# Side-chain replacements in a minibinder against nitrogen regulatory protein P-II

Target, nitrogen regulatory protein P-II from Maricaulaceae: MARTVRKKLIAIVETPHLKRLIDLFRQCGVTGFTVLEGREGSGLGGDWTREDVLDATEMKVVLSVMKPETAEKVFELAEPFFARYPGIIYAHDVEVVRGERF

Starting design, a 66-residue minibinder: MITVEQVIEKTKRALERNGFTVLKVKKVVFKDGAYHAYYDVEQDGVKYDALAIYRDGEIELHNNMQ

Here is the predicted structure of the unmutated complex.
Amino acid sequence: MARTVRKKLIAIVETPHLKRLIDLFRQCGVTGFTVLEGREGSGLGGDWTREDVLDATEMKVVLSVMKPETAEKVFELAEPFFARYPGIIYAHDVEVVRGERF
Amino acid sequence: MITVEQVIEKTKRALERNGFTVLKVKKVVFKDGAYHAYYDVEQDGVKYDALAIYRDGEIELHNNMQ
């Protein structure tokens, strides 16, 4: 059976805006996604405190595989999102087994 | 060495920080060098099957709509 081509979307967003991105995905018909959490203690220097880095915002990486037409809808809604909030969203083609599930 | 209870606490907290309500801890298994914690979760009335993979302080959260 031949593999099916799909889009893999990668979104990098600030933690406070993650729920809004998930809502956007749901509105476009995205049914599944993966969130990569940060490592414990990542980014903390030995001589720094939390107060010394209070303006740093933790980023989340969100991954999802979807049909090309679904990805088009996501990009349309994501354009104003990333015009307002820091981060990036991008996609590339992937081959999947059992493509009817994505 | 981290315990299963600590894995549940950390992964449940991660799901909650991402805006999910944890409804149930279904099971936790250790395989392939990582803990796999299975949850029922909900966000805005939508239920998901959630899998949290804990490996060396890193968490991956896989969410699939039920």
């Amino acid at each position: 059976m031949a593999r099916t081509v799909r889009k893999k979307l990668i979104a990098i967003v600030e933690t406070p805006h993650l729920k809004r991105l998930i809502d956007l995905f749901r509105q476009c018909g995205v049914t599944g996604f993966t969130v990569l959490e940060g490592r414990e203690g990542s980014g903390l220097g030995g001589d720094w405190t939390r107060e010394d880095v209070l303006d740093a915002t933790e980023m989340k990486v969100v991954l999802s595989v979807m049909k090309p037409e679904t990805a088009e809808k996501v990009f349309e809604l994501a354009e104003p999102f990333f015009a307002r909030y820091p981060g990036i969203i991008y996609a590339h083609d992937v081959e999947v087994v059992r493509g009817e599930r994505f | 060495m981290i315990t299963v209870e600590q894995v549940i606490e950390k992964t449940k907290r991660a799901l909650e920080r991402n805006g999910f309500t944890v409804l149930k801890v279904k099971k936790v298994v250790f395989k392939d060098g990582a803990y796999h914690a299975y949850y029922d979760v909900e966000q805005d009335g939508v239920k998901y099957d959630a899998l949290a993979i804990y490996r060396d302080g890193e968490i991956e959260l896989h969410n699939n709509m039920q």

The site centred on target residues T31 to E37, whose backbone paired with strand 4 of the binder. Beside this stretch, a target helix presented L18, K19, I22, D23 and R26. Binder helix 1 lay against a charged patch formed by target E37, E40 and K60.

All structures and binding changes were computed by structure prediction, and none was measured. Each variant was made from the best design so far, and all replacements were in the binder.

## N63M

N63, in strand 4, made a backbone hydrogen bond with target F33 and rested against it. The N63M variant was predicted to outperform the starting design and was carried forward. M63 kept both interactions, while binder D44 lost its salt bridge to target R26. Methionine probably suited the aromatic neighbour better than a polar amide did.

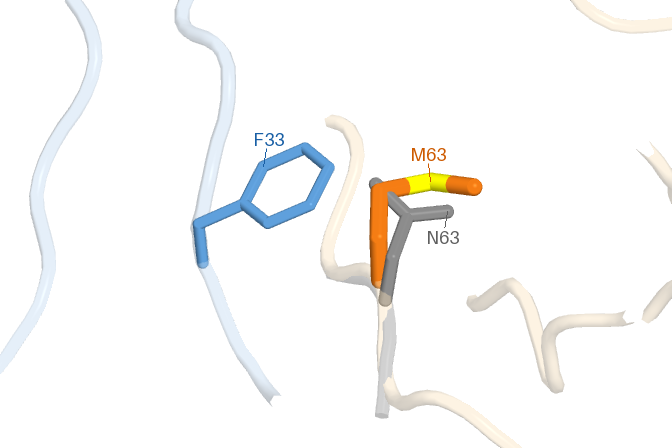
N63M beside target F33, with the old side chain in gray, the new one in orange and the target in blue. Here and below, any dashes link polar atoms that lie close in one sampled model; the discussion ignores those that don't recur across predictions.

## A14I and N18L

In helix 1, A14 touched target E37, while N18 touched target L18 and hydrogen-bonded to E37 and K60. With these replacements, predicted binding suffered, and both were dropped. The new residues kept the packing, but leucine could not form the hydrogen bonds, and binder F20 lost contact with target F33. The missing bonds were a plausible cause, although A14I may have contributed.

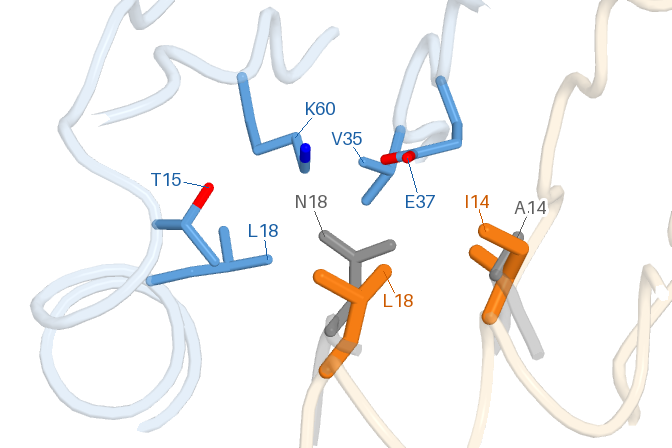
N18L and A14I among target T15, L18, V35, E37 and K60.

## I59Y and M63I

I59 and M63, in strand 4, lay against target E37 and F33 respectively and bonded to their backbones. Following the replacements, the binder was predicted to bind about as strongly as before, and neither was kept. Both positions retained their interactions, although binder A14 left target E37 and binder Y48 left target F33. The preserved strand pairing may explain the tolerance.

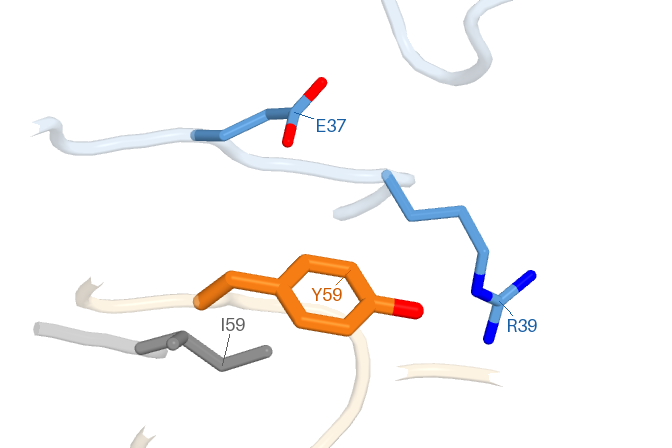
I59Y beside target E37 and R39.

## N18Y

N18 reached from helix 1 to target L18, E37 and K60. The N18Y variant's predicted binding fell far below that of the best design so far, and asparagine stayed. Tyrosine kept the hydrogen bonds and added packing against target V35, E37 and K60, but binder A14 and Y48 lost their contacts with target E37 and F33. The large ring probably disturbed the surrounding fit.

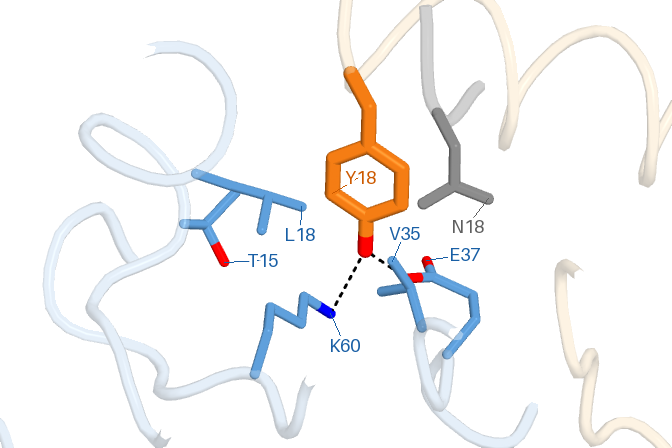
N18Y among target T15, L18, V35, E37 and K60.

## Y48W and E60I

Y48, in strand 3, hydrogen-bonded to target R26 and touched F33, while E60, in strand 4, touched target L36. Predicted binding was essentially unaffected, and the pair was set aside. W48 traded the hydrogen bond for packing across target I22, R26 and F33, and I60 still met target L36. The wider nonpolar contact may have offset the lost bond.

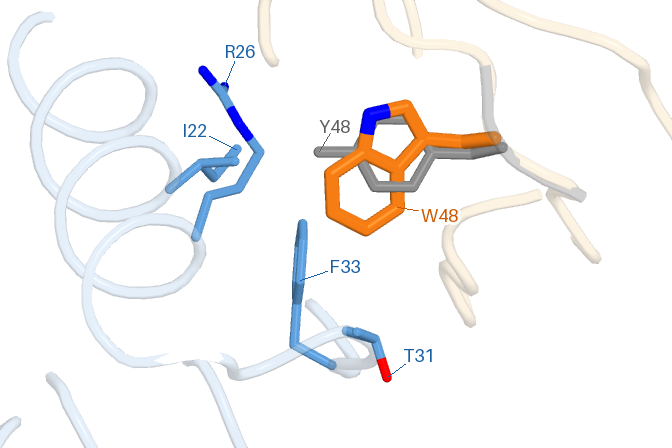
Y48W beside target I22, R26, T31 and F33.

## K10R and G19E

K10, in helix 1, formed a salt bridge with target E40, and loop residue G19 had no steady target contact. Following these replacements, the binder was predicted to bind more strongly, and both were carried forward. R10 kept the bridge and packed against target E40, E19 met target K19, and binder E58 gained contact with target G38. Either arginine's broader charged group or an acid near the target lysine could have helped.

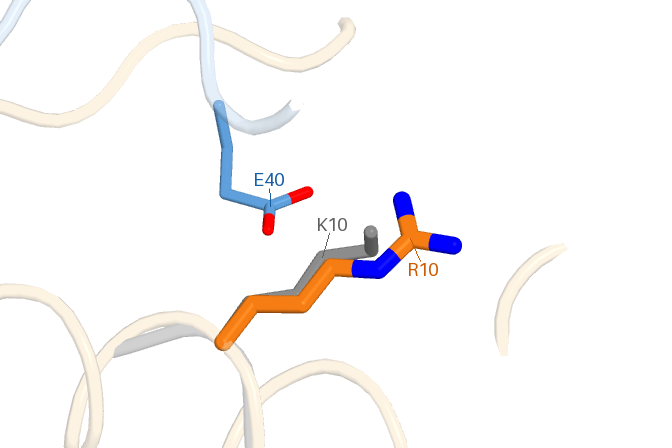
K10R beside target E40.

## L61V and M65H

In strand 4, L61 paired with the backbone of target V35, while M65 paired with target T31 and touched both it and R26. The variant's predicted binding paralleled that of the best design so far, which stayed unchanged. These interactions all persisted, although binder F20 lost contact with target F33. Valine and histidine appeared to be adequate substitutes when used together.

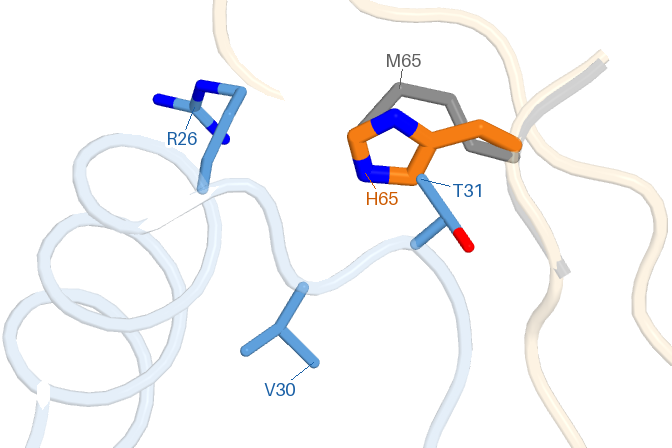
M65H beside target R26, V30 and T31.

## R10K and L61F

R10 formed a salt bridge with target E40, and L61 paired with target V35. Modelled binding was little affected, and neither replacement was adopted. K10 only grazed target E40, whereas F61 kept the backbone bond and added packing against target V35 and E37. A loss and a gain may have cancelled, or both may have mattered little.

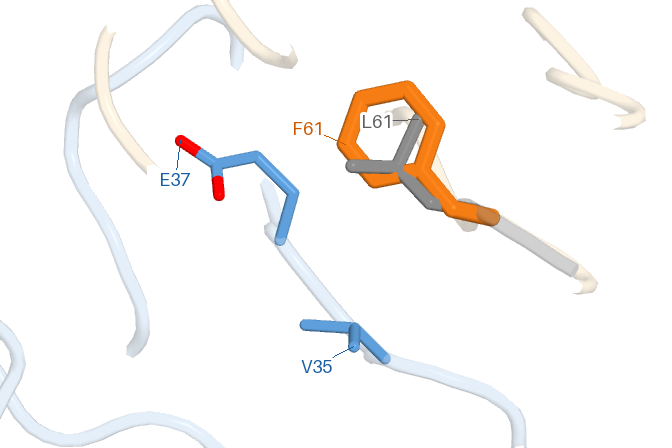
L61F beside target V35 and E37.

## L15F and D44S

L15, in helix 1, had no stable target contact. Loop residue D44 formed a salt bridge with target K19 but also sat near the like-charged target D23. Following the replacements, predicted binding was stronger, and both were carried forward.

S44 hydrogen-bonded to target D23, binder M63 gained contact with target V35, and binder Y48 lost its hydrogen bond to target R26. Exchanging charge repulsion for a hydrogen bond was a likely benefit. F15 still had no lasting target contact but may have acted through the binder's own packing.

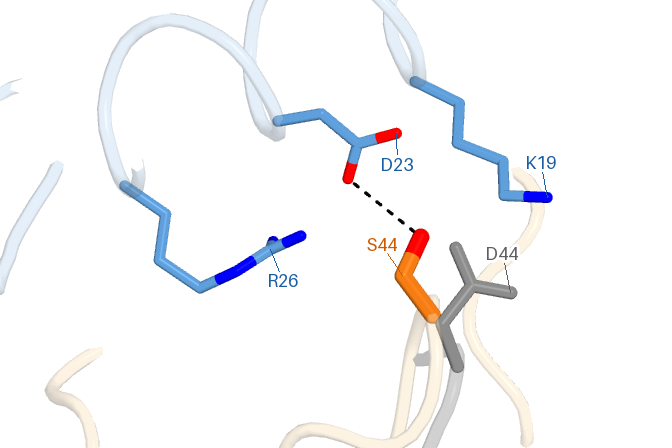
D44S beside target K19, D23 and R26.

## N18M

N18 still touched target L18 and hydrogen-bonded to target E37 and K60. The N18M variant was predicted to underperform the best design so far and was discarded. Methionine packed against target L18 and V35 without the hydrogen bonds, and binder R17 came near the like-charged target K60. Nonpolar contact apparently could not make up for the polar network.

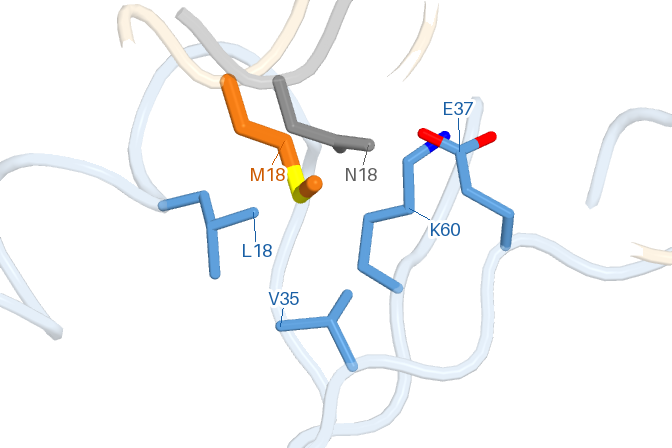
N18M among target L18, V35, E37 and K60.

## L61I and M65Q

L61 paired with target V35, and M65 lay against target R26 and T31. With these replacements, predicted binding suffered greatly, and both were dropped. The backbone bonds survived, but Q65 no longer touched target R26. That loss may have mattered, since the tolerated L61V and M65H pair had kept the contact, though isoleucine's share remained unknown.

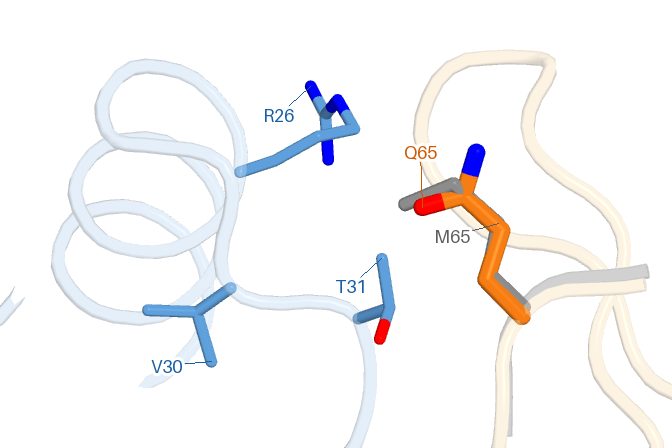
M65Q beside target R26, V30 and T31.

## Q43S and M63V

Q43, in strand 2, touched target K19, and M63 spanned target F33 and V35. Following the replacements, the binder was predicted to bind far more weakly, and neither was kept. S43 left target K19 and only brushed R26, while V63 retained target F33 but lost V35. Binder R13 gained a salt bridge to target E40, and binder R17 approached the positive target K60. One or both shorter side chains probably left the interface underpacked.

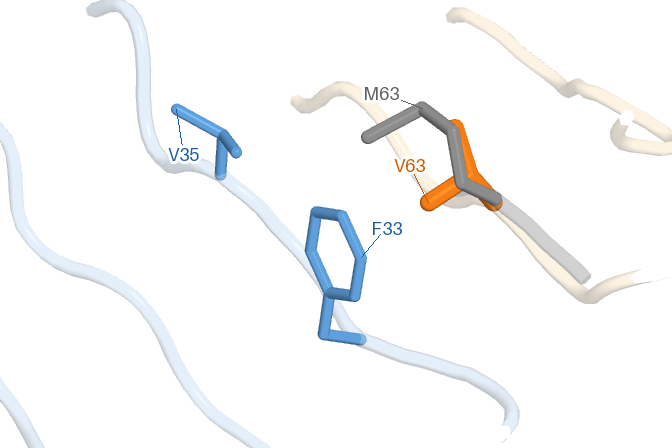
M63V beside target F33 and V35.

## L61K

L61 bonded to the backbone of target V35 in the middle of the paired strand. The L61K variant was predicted to underperform the best design so far by a wide margin and was discarded. No reliable bound arrangement emerged, so its contacts could not be assigned. Placing a charge beside the nonpolar target V35 may have been costly.

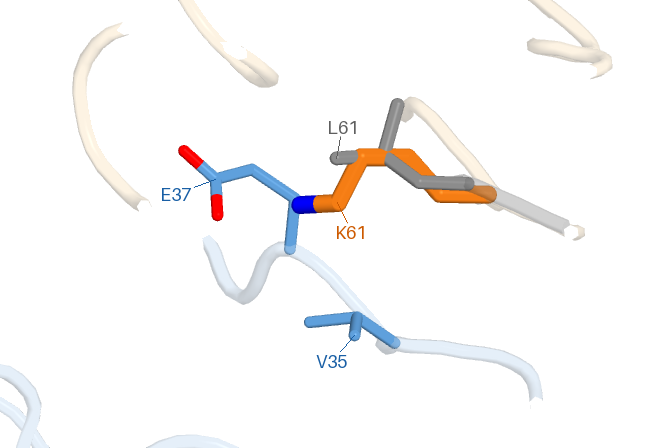
L61K laid onto the earlier design's pose, beside target V35 and E37.

## F20I and V46W

Loop residue F20 rested on target I22 and F33, and V46, in strand 3, touched target R26. Computed binding suffered severely, and the pair was dropped. I20 made no steady target contact, while W46 still met target R26. Binder E19 and M63 lost target K19 and V35 respectively, although binder Y48 regained its hydrogen bond to target R26. Removing the ring from the hydrophobic patch was a likely cause, but tryptophan's bulk could also have interfered.

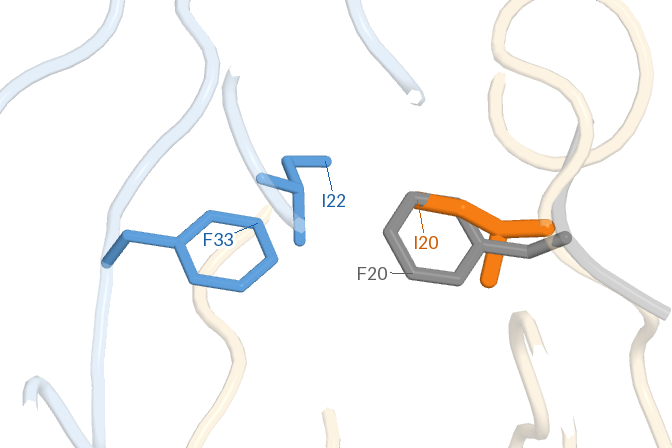
F20I beside target I22 and F33.

## Y48F and H62Y

Y48 touched target F33, and H62, in strand 4, lay against target T34 and hydrogen-bonded to it. Following these replacements, predicted binding was far weaker, and neither was retained. Both positions kept their packing, but the bond to target T34 disappeared, as did that between binder S44 and target D23. These losses may have outweighed new contacts from binder R13 to target E40 and from binder L61 to target E37.

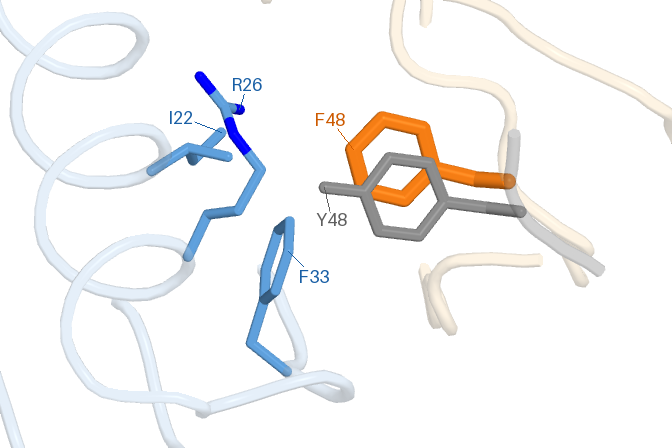
Y48F beside target I22, R26 and F33.

## R17A and H62R

R17, in helix 1, formed a salt bridge with target E37, and H62 hydrogen-bonded to target T34. The variant's predicted binding fell far short of the best design so far, and it was discarded. A17 merely grazed target T15, and R62 touched target T34 without bonding to it. Binder E60 also came against T34. Losing either polar interaction could have explained the decline.

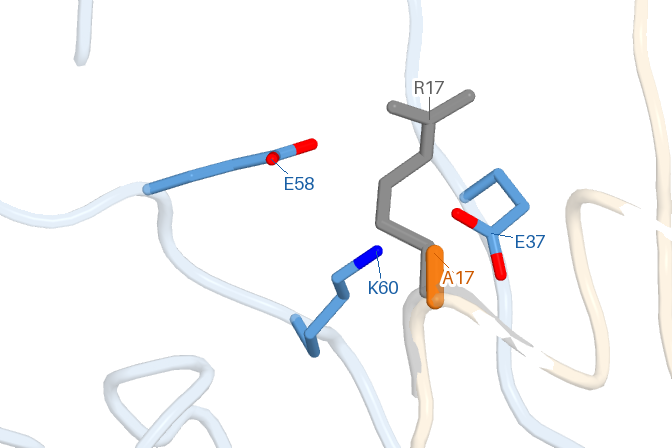
R17A with target E37, E58 and K60.

## E19W and Q43M

Loop residue E19 and strand 2 residue Q43 both touched target K19. Predicted binding was about unchanged, and the replacements were not adopted. Both new residues kept that contact, W19 hydrogen-bonded to the backbone of target T15, and M43 reached target I22. Binder R13 also formed a salt bridge with target E40. The contacts did not explain the lack of improvement.

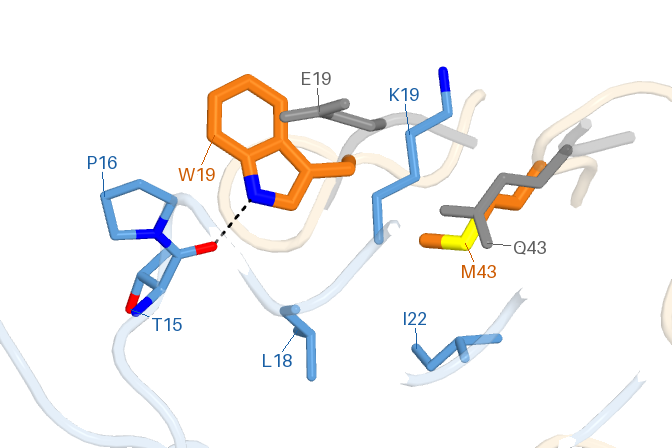
E19W and Q43M among target T15, P16, L18, K19 and I22.

## L61Y and M65H

L61 paired with target V35, and M65 touched target R26 and T31. Following the replacements, the binder was predicted to bind far more weakly, and both were dropped. The backbone bonds held and Y61 packed against target V35, but binder M63 lost V35 and H65 did not reach target R26. Because M65H had been tolerated alongside L61V, tyrosine was the likelier cause, alone or in combination. Phenylalanine had been accommodated at 61 in another pair, suggesting that the hydroxyl fitted poorly.

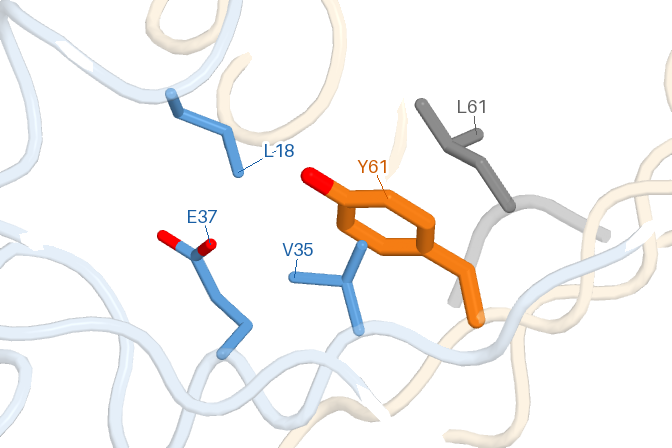
L61Y beside target L18, V35 and E37.

## The final design

The best design overall combined K10R, L15F, G19E, D44S and N63M. It was predicted to bind far better than the starting design, and its interface was modelled with confidence.

Final sequence: MITVEQVIERTKRAFERNEFTVLKVKKVVFKDGAYHAYYDVEQSGVKYDALAIYRDGEIELHMNMQ

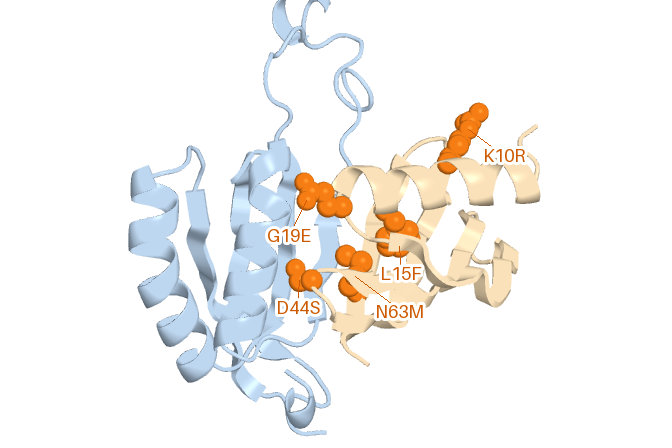
The final complex, with the target in pale blue, the binder in pale orange and side chains that differ from the start as orange spheres.

## What this target wants from a binder

The predictions favored a strand whose backbone at binder positions 59, 61, 63 and 65 paired with target E37, V35, F33 and T31. That pairing persisted in several much poorer variants, so side chains also mattered. Position 63 favored methionine, long enough to span target F33 and V35. Position 61 suited leucine and tolerated valine or phenylalanine in paired replacements, whereas variants with lysine, tyrosine or isoleucine fared badly. At 65, the better variants kept contact with target R26.

Around the strand, the predictions favored a compact hydrogen-bonding asparagine at 18, facing target E37 and K60. Evidence from paired replacements also supported an aromatic F20 over target I22 and F33, H62 bonded to target T34, and R17 bridged to target E37. A small, neutral serine at 44 near target D23 came with one improvement, and arginine at 10 with glutamate at 19 came with another, although R10 was not among the final design's contacts.

The predictions argued against nonpolar or bulky residues at 18, a positive charge at 61, shortening 43 and 63 together, and probably an acid next to target D23. Extra contacts from large aromatic residues did not in themselves improve predicted binding.